How does a protein grip the edge of a β-strand? The strand's backbone offers hydrogen bonds to any partner that lies in register, while the surrounding side chains mix charge with hydrocarbon and demand a more specific fit. That is the problem posed by this site on a HicB family antitoxin, from a type II toxin-antitoxin system of Bacteroidota. The binder is a nanobody. All structures and changes in binding described here come from computation, and none has been measured.

Target sequence: MNTIKIKIEKTKDQYTAYAENVEGIYGGGDTVEKVKESILNAIILYKRYNKNSLPDILKDNYALKYVLET

Starting nanobody: QVQLQESGGGLVQPGGSLRLSCAASGDNVIFSNMGWYRQAPGHQRELVAVKSSGGSERYTESVKGRFTISRDNARKMVYLQMNSLKPEDTAVYYCNAEESWFSRGILESIDYWGQGTQVTVSS

Co-folded model of the target and the binder:
């Protein structure tokens, strides 16, 4: 099973996130939960628009790992 | 590795009921959250219900009073009892499980997803 690695960074008022091992996956929100929703839907959209050129990591089952340094 | 398998979807008339089940396979992992999301064609995947290991529950507004989430932590199961179903509940329903931990100032979590089960509500 593949793992998509997402780094979450806190700014003053919100969180931003990006996938470290898949180009073009970004997310954001005012809570970690909203960031996770944002990332999940970004991946779903990415797969829809790139189904003929899908990166290998997205071609199989994968888990989403989030890391936030506090 | 953790795998999630949904069951219990199907075709039902408006006003009917279905019970979704999800089994987690794998090691002795206690999930901090287990829950259900759904996605209708042309829509984003949205939260339906989530239940923490401590028993806290949260529902999206459109299902409050109609849907009930429950967990069996010993068997690593989560359930969604869906009553008073409406055509707008038609979607693929996905099981979700979350592990999380905090160590040395770092919060980590891993989200696992099932493959989905179709629920269709039509007259």
């Amino acid at each position: 099973m593949n793992t998509i690695k997402i780094k979450i960074e806190k700014t003053k008022d919100q969180y931003t996130a990006y996938a470290e091992n898949v180009e073009g996956i970004y997310g954001g929100g005012d809570t970690v939960e909203k960031v996770k929703e944002s990332i999940l839907n970004a991946i779903i959209l990415y797969k829809r628009y790139n189904k003929n050129s899908l990166p290998d990591i997205l071609k199989d089952n994968y888990a989403l790992k989030y890391v936030l340094e506090t | 590795q953790v795998q999630l398998q949904e069951s219990g979807g199907g075709l039902v008339q408006p006003g009917g009921s279905l019970r979704l089940s999800c089994a987690a396979s794998g090691d002795n992992v206690i999930f901090s959250n287990m829950g259900w999301y759904r996605q209708a064609p042309g829509h984003q995947r949205e939260l339906v219900a989530v239940k923490s290991s401590g028993g806290s529950e949260r529902y999206t507004e459109s299902v409050k009073g109609r849907f009930t989430i429950s967990r069996d932590n010993a068997r690593k199961m989560v359930y969604l009892q869906m009553n008073s179903l409406k055509p707008e509940d038609t979607a693929v329903y996905y099981c979700n499980a979350e592990e999380s931990w905090f160590s040395r100032g770092i919060l980590e979590s891993i989200d696992y997803w099932g493959q989905g089960t179709q629920v269709t509500v039509s007259s």

Residues are numbered sequentially along each chain, without an antibody numbering scheme. In the starting model, the binder's CDR3 runs antiparallel to the target strand spanning A63 to E69. Binder G105, L107, S109 and D111 pair through their backbones with target T70, L68, Y66 and L64, respectively. On a nearby target helix, K36 attracts binder E98 and D111, E33 pairs with binder R58, and L40 and I44 meet the framework. Each variant is made from the current lead, the best design so far, which is initially the starting nanobody.

The first variant combines E98->W and F102->L in CDR3, and is predicted to bind the target far worse. E98 forms a salt bridge with target K36, which tryptophan cannot reproduce, while F102 only grazes target T70. The variant has no reliable binding pose. Losing the charge is a plausible cause, but the substitutions are not tested separately.

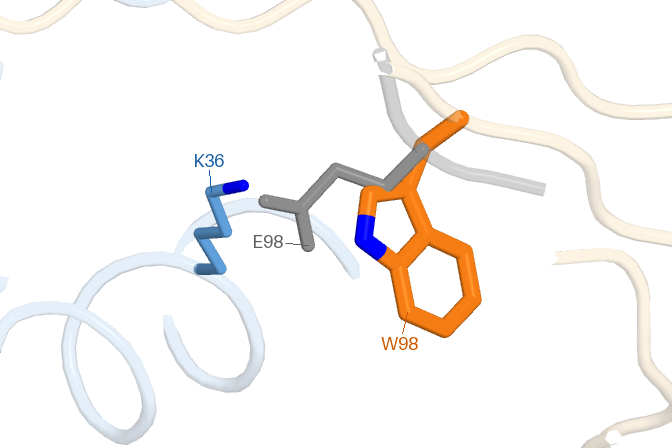
E98->W beside target K36, with the old side chain in gray, the new one in orange and target residues in blue. These views use one predicted model apiece and draw its polar contacts as dashes; the text counts only contacts that most of the models share.

Bearing R58->H in CDR2 and G105->H and D111->L in CDR3, the binder is expected to bind much less strongly. Mostly neutral histidine is a weak stand-in for arginine against target E33, leucine cannot pair with the charge of target K36, and position 105 gains bulk beside target T70. With no dependable pose, these costs cannot be told apart.

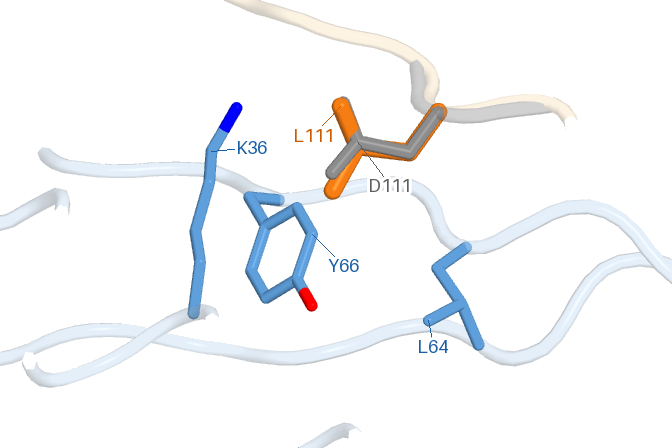
D111->L, overlaid on the lead's pose, with target K36, L64 and Y66.

With L107->R, the modelled binder holds the target far less avidly. Its backbone hydrogen bond to target L68 survives, so the contacts do not explain the drop. One inference is that a position beside a target leucine suits a nonpolar side chain better than a charged one, which is costly to strip of water.

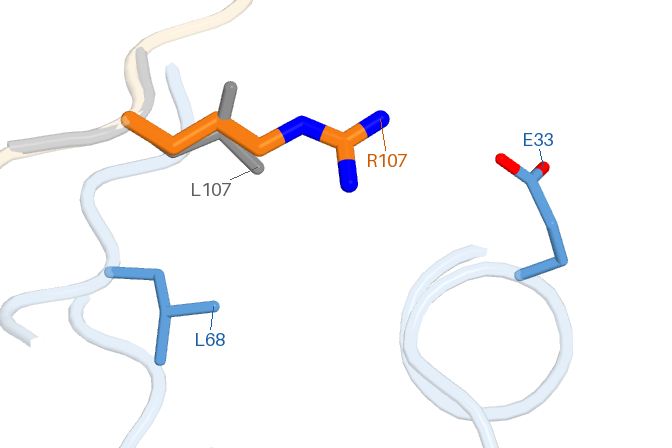
L107->R with target E33 and L68.

In comparison to the current lead, the binder carrying D111->E shows a predicted loss of affinity. Glutamate keeps the backbone bond to target L64 and rests against target Y66, but the salt bridge to K36 disappears. The extra methylene seems to misplace the carboxylate: conserving a charge does not guarantee conserving its interaction.

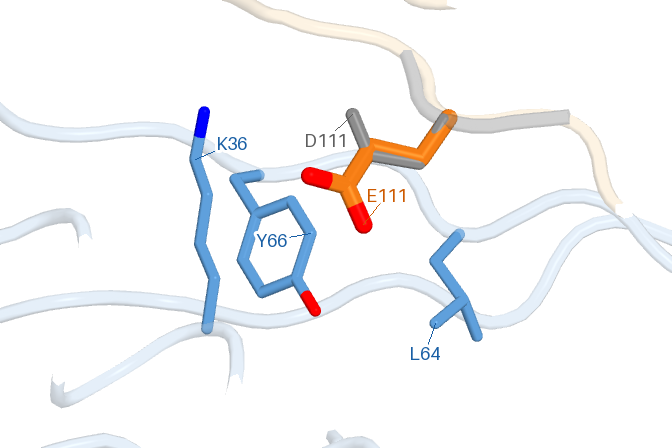
D111->E with target K36, L64 and Y66.

Relative to the current lead, G105->F, S109->P and D111->L make a much poorer binder in the prediction, with no settled pose. S109 hydrogen-bonds to target K36 and pairs with the backbone of Y66. Proline has neither a hydroxyl nor a backbone NH, so it may interrupt the pairing midway. The ring added near target T70 and the acid removed from 111 could also contribute.

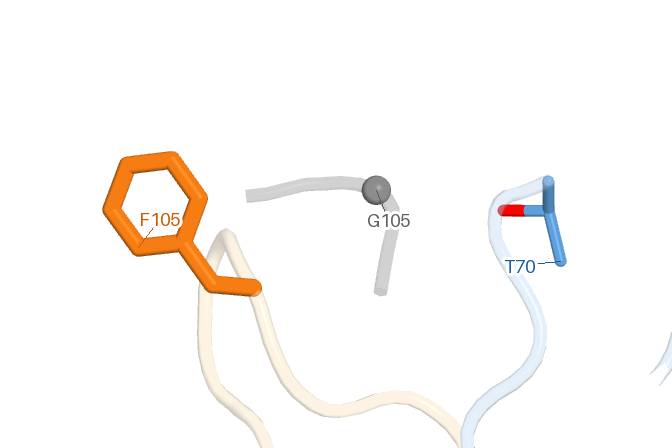
G105->F, overlaid on the lead's pose, with target T70.

W101->F, L107->P and E108->Q together are predicted to reduce affinity sharply. W101 has no lasting target contact, but L107 pairs with target L68, and E108 bridges to target K65 while lying against V67. Glutamine removes that charge, and proline again removes an NH from the paired strand. No trustworthy pose emerges to show which matters more.

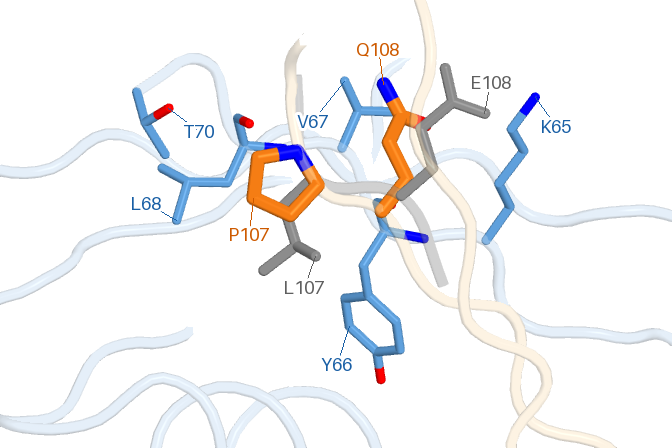
E108->Q and L107->P, overlaid on the lead's pose, with target K65, Y66, V67, L68 and T70.

For E98->D with G105->S, the forecast is worse binding. Serine preserves the hydrogen bonding that glycine makes to target T70, whereas the shorter aspartate loses the salt bridge to K36 and finds no other stable partner. The contacts point toward insufficient reach at 98, although the serine may share the cost.

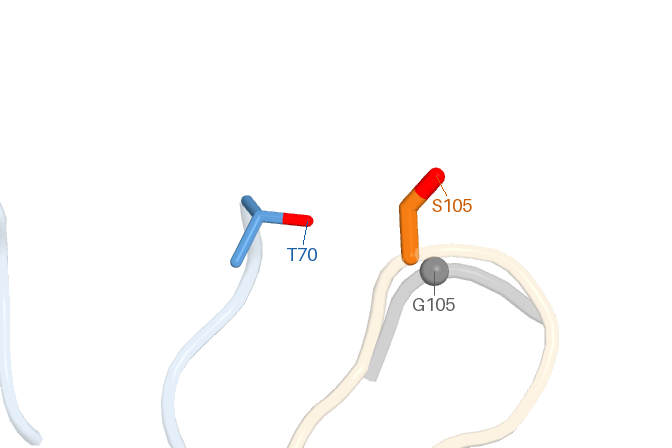
G105->S with target T70.

Bearing I106->L, E108->D and S109->L, the binder is computed to bind far less strongly, and its placement becomes uncertain. I106 only brushes the target from V67 to T70. The other substitutions shorten the acid that reaches target K65 and remove the hydroxyl that meets K36. Modest changes may add up when they crowd into one short segment.

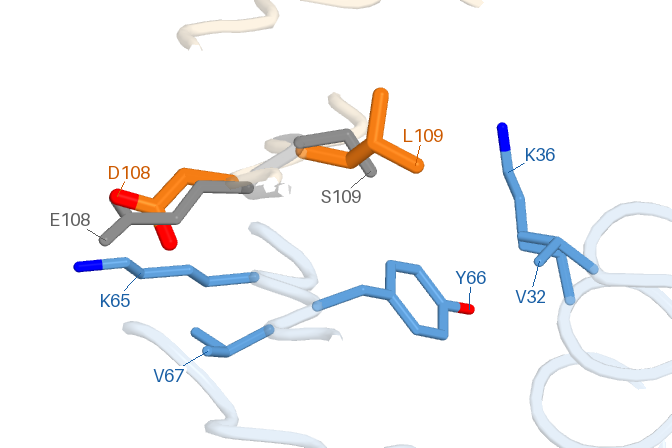
S109->L and E108->D with target V32, K36, K65, Y66 and V67.

With F102->M and Y112->P, the binder is expected to bind much less avidly. F102 is peripheral, near target T70, but the ring of Y112 lies against target M1 and A63. Proline gives up that broad surface and restricts the backbone next to the paired strand. This is a reasonable suspect, though no convincing pose is available to check it.

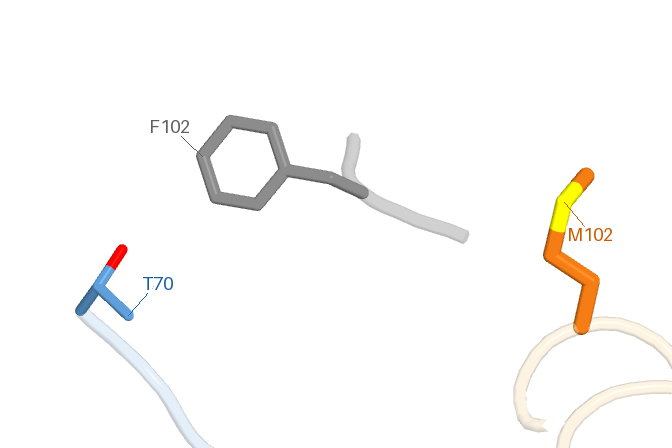
F102->M, overlaid on the lead's pose, with target T70.

In comparison to the current lead, the binder carrying G105->L, I106->V and S109->D shows a large predicted loss of affinity. Aspartate might in principle complement target K36, but it arrives with added bulk near T70 and a smaller side chain at 106. The complex cannot be modelled with confidence, leaving the cause open.

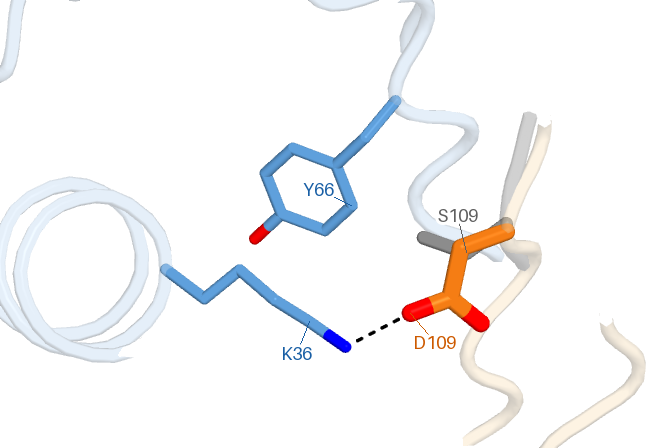
S109->D with target K36 and Y66.

Relative to the current lead, S109->D with D111->Q gives a poorer predicted binder. The salt bridge to target K36 moves from position 111 to 109, and both new side chains touch target Y66 while keeping their backbone bonds. Elsewhere, binder E108 gains packing on target K65, and framework Q115 loses its hydrogen bond to target N61. Relocating the charge apparently does not repay what is given up.

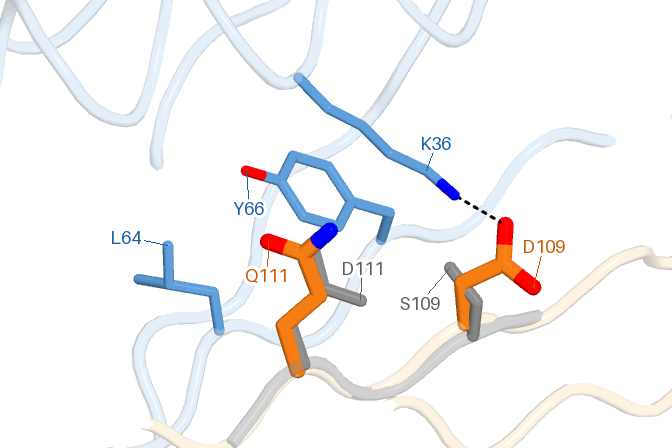
S109->D and D111->Q with target K36, L64 and Y66.

D111->A, compared with the current lead, is predicted to reduce affinity greatly. Alanine could still pair with the backbone of target L64, yet no reliable pose remains. Since glutamate and glutamine both retain a pose without bridging to K36, the position may benefit from polarity as well as from that particular salt bridge.

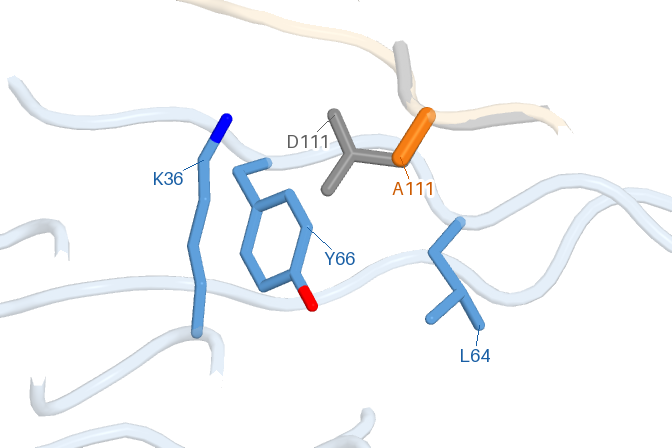
D111->A, overlaid on the lead's pose, with target K36, L64 and Y66.

For G105->P, the forecast is better binding. The hydrogen bonding to target T70 persists, and both the proline and binder I106 now pack against target E69. At the end of the paired segment, proline can still accept hydrogen bonds through its carbonyl, and its ring may steady the loop in a useful shape. This variant becomes the current lead.

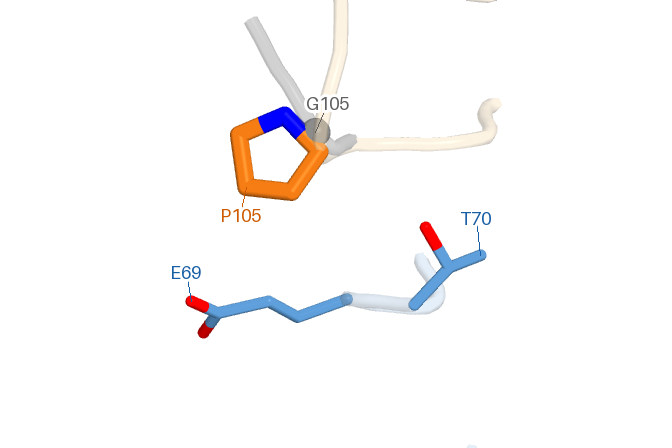
G105->P with target E69 and T70.

Bearing L107->I, E108->V and S109->W, the binder is predicted to bind more strongly. Tryptophan trades the serine's hydrogen bond to target K36 for packing on V32, Y66 and L68. Valine gives up the salt bridge to target K65 and the contact with V67, but lies against the lysine. At 107, packing shifts from target L68 to T70, and the backbone pairing holds. Added nonpolar burial and the strand preference of β-branched residues could both help. All three substitutions carry forward alongside P105.

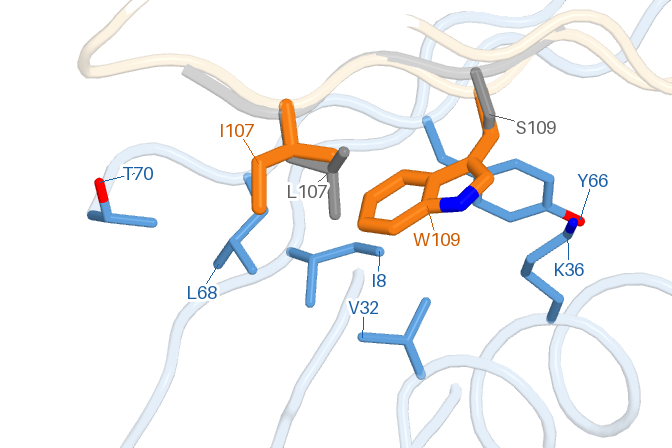
S109->W and L107->I with target I8, V32, K36, Y66, L68 and T70.

With W109->Y, I110->Y and D111->L, the modelled binder holds the target far less avidly and has no well-defined pose. A smaller, more polar ring replaces the one covering target V32, Y66 and L68. A bulky ring replaces the isoleucine against target K65, and 111 again loses its polar group near K36. Any of these could be responsible.

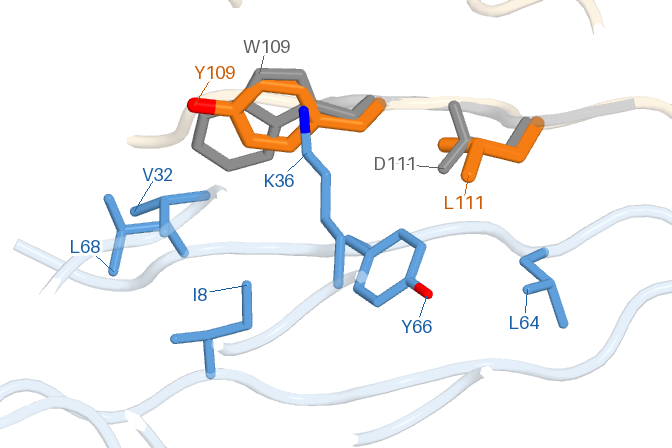
W109->Y and D111->L, overlaid on the lead's pose, with target I8, V32, K36, L64, Y66 and L68.

In comparison to the current lead, the binder carrying W109->S shows a steep predicted loss of affinity. Serine recovers its hydrogen bond to target K36 and keeps the backbone bond to Y66, but the packing on V32, Y66 and L68 is gone. This reversion isolates the tryptophan, and suggests that covering the nonpolar patch is worth much more than the polar contact.

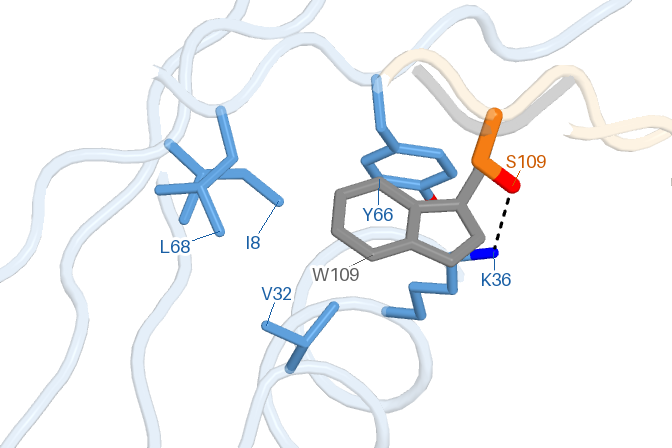
W109->S with target I8, V32, K36, Y66 and L68.

Relative to the current lead, G54->D with D111->S makes a better predicted binder. Position 54, in CDR2, has no persistent target contact before or after. Serine keeps the backbone bond to target L64 but loses the salt bridge to K36, so the contacts do not account for the gain. A small polar residue may suffice now that W109 is present, but neither substitution can be credited alone. Both enter the current lead.

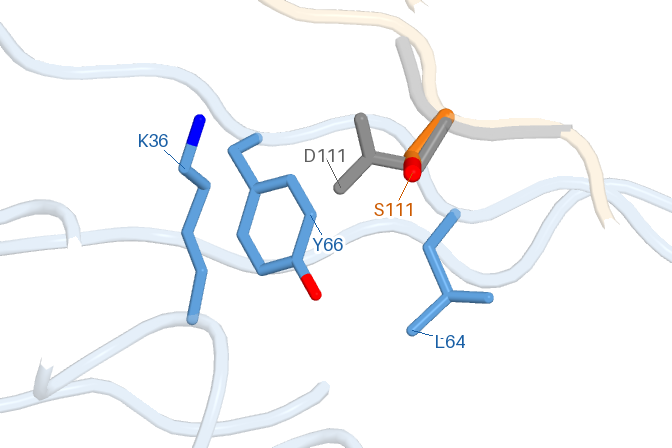
D111->S with target K36, L64 and Y66.

V108->E, compared with the current lead, is predicted to reduce affinity substantially. Glutamate restores the salt bridge to target K65 and the packing on V67, which looks attractive on paper. An exposed ion pair, however, must compete with water. Valine may do more by favoring an extended backbone and resting on the hydrocarbon part of the lysine.

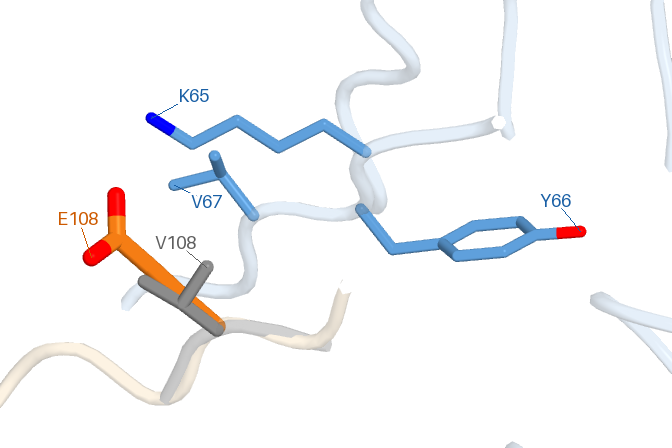
V108->E with target K65, Y66 and V67.

For R58->P, I107->T and I110->N, the forecast is far worse binding, with no credible pose. Proline removes the charge that pairs with target E33, while threonine and asparagine put polar groups where isoleucines pack on target T70 and K65. The individual costs are unresolved, and the lead is unchanged.

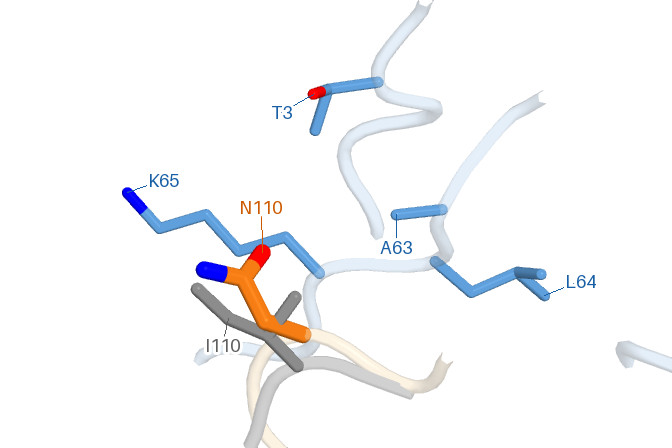
I110->N, overlaid on the lead's pose, with target T3, A63, L64 and K65.

The best design overall carries G54->D, G105->P, L107->I, E108->V, S109->W and D111->S. It is predicted to bind far better than the starting nanobody, with a confidently modelled interface.

Final nanobody: QVQLQESGGGLVQPGGSLRLSCAASGDNVIFSNMGWYRQAPGHQRELVAVKSSDGSERYTESVKGRFTISRDNARKMVYLQMNSLKPEDTAVYYCNAEESWFSRPIIVWISYWGQGTQVTVSS

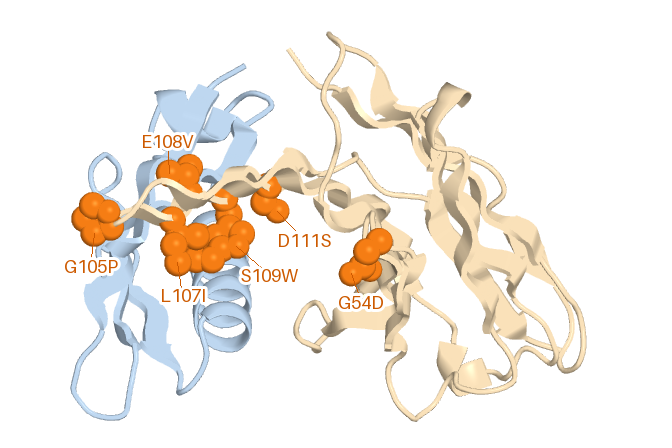
The whole final complex, with the target in pale blue, the binder in pale orange and side chains that differ from the start as orange spheres.

For this target, the predictions favor a CDR3 whose positions 105, 107, 109 and 111 pair with the backbone of target T70, L68, Y66 and L64. The clearest side-chain preferences are tryptophan at 109, covering target V32, Y66 and L68, valine over glutamate at 108, against target K65, and proline over glycine at 105. Nonpolar residues fit at 107 and 110, and a small polar one at 111. The contribution of binder D54 remains unknown.

Around that strand, the favored design keeps E98 paired with target K36, R58 with target E33, and Y112 against target M1 and A63. The framework contacts, never varied here, also persist: binder R45 and W113 meet target L40, binder Q44 and R45 meet target N41, and binder Q1 and Q115 reach target M1 and N61, respectively.

The predictions argue against arginine at 107, and against alanine or glutamate at 111 in the starting background. Proline at 107, 109 or 112, bulky residues at 105 and leucine at 111 also look risky, though they appear only in combinations. At 108 and 109, avoid trading nonpolar packing for a salt bridge or hydrogen bond to a target lysine, since the computed affinity falls sharply in both cases.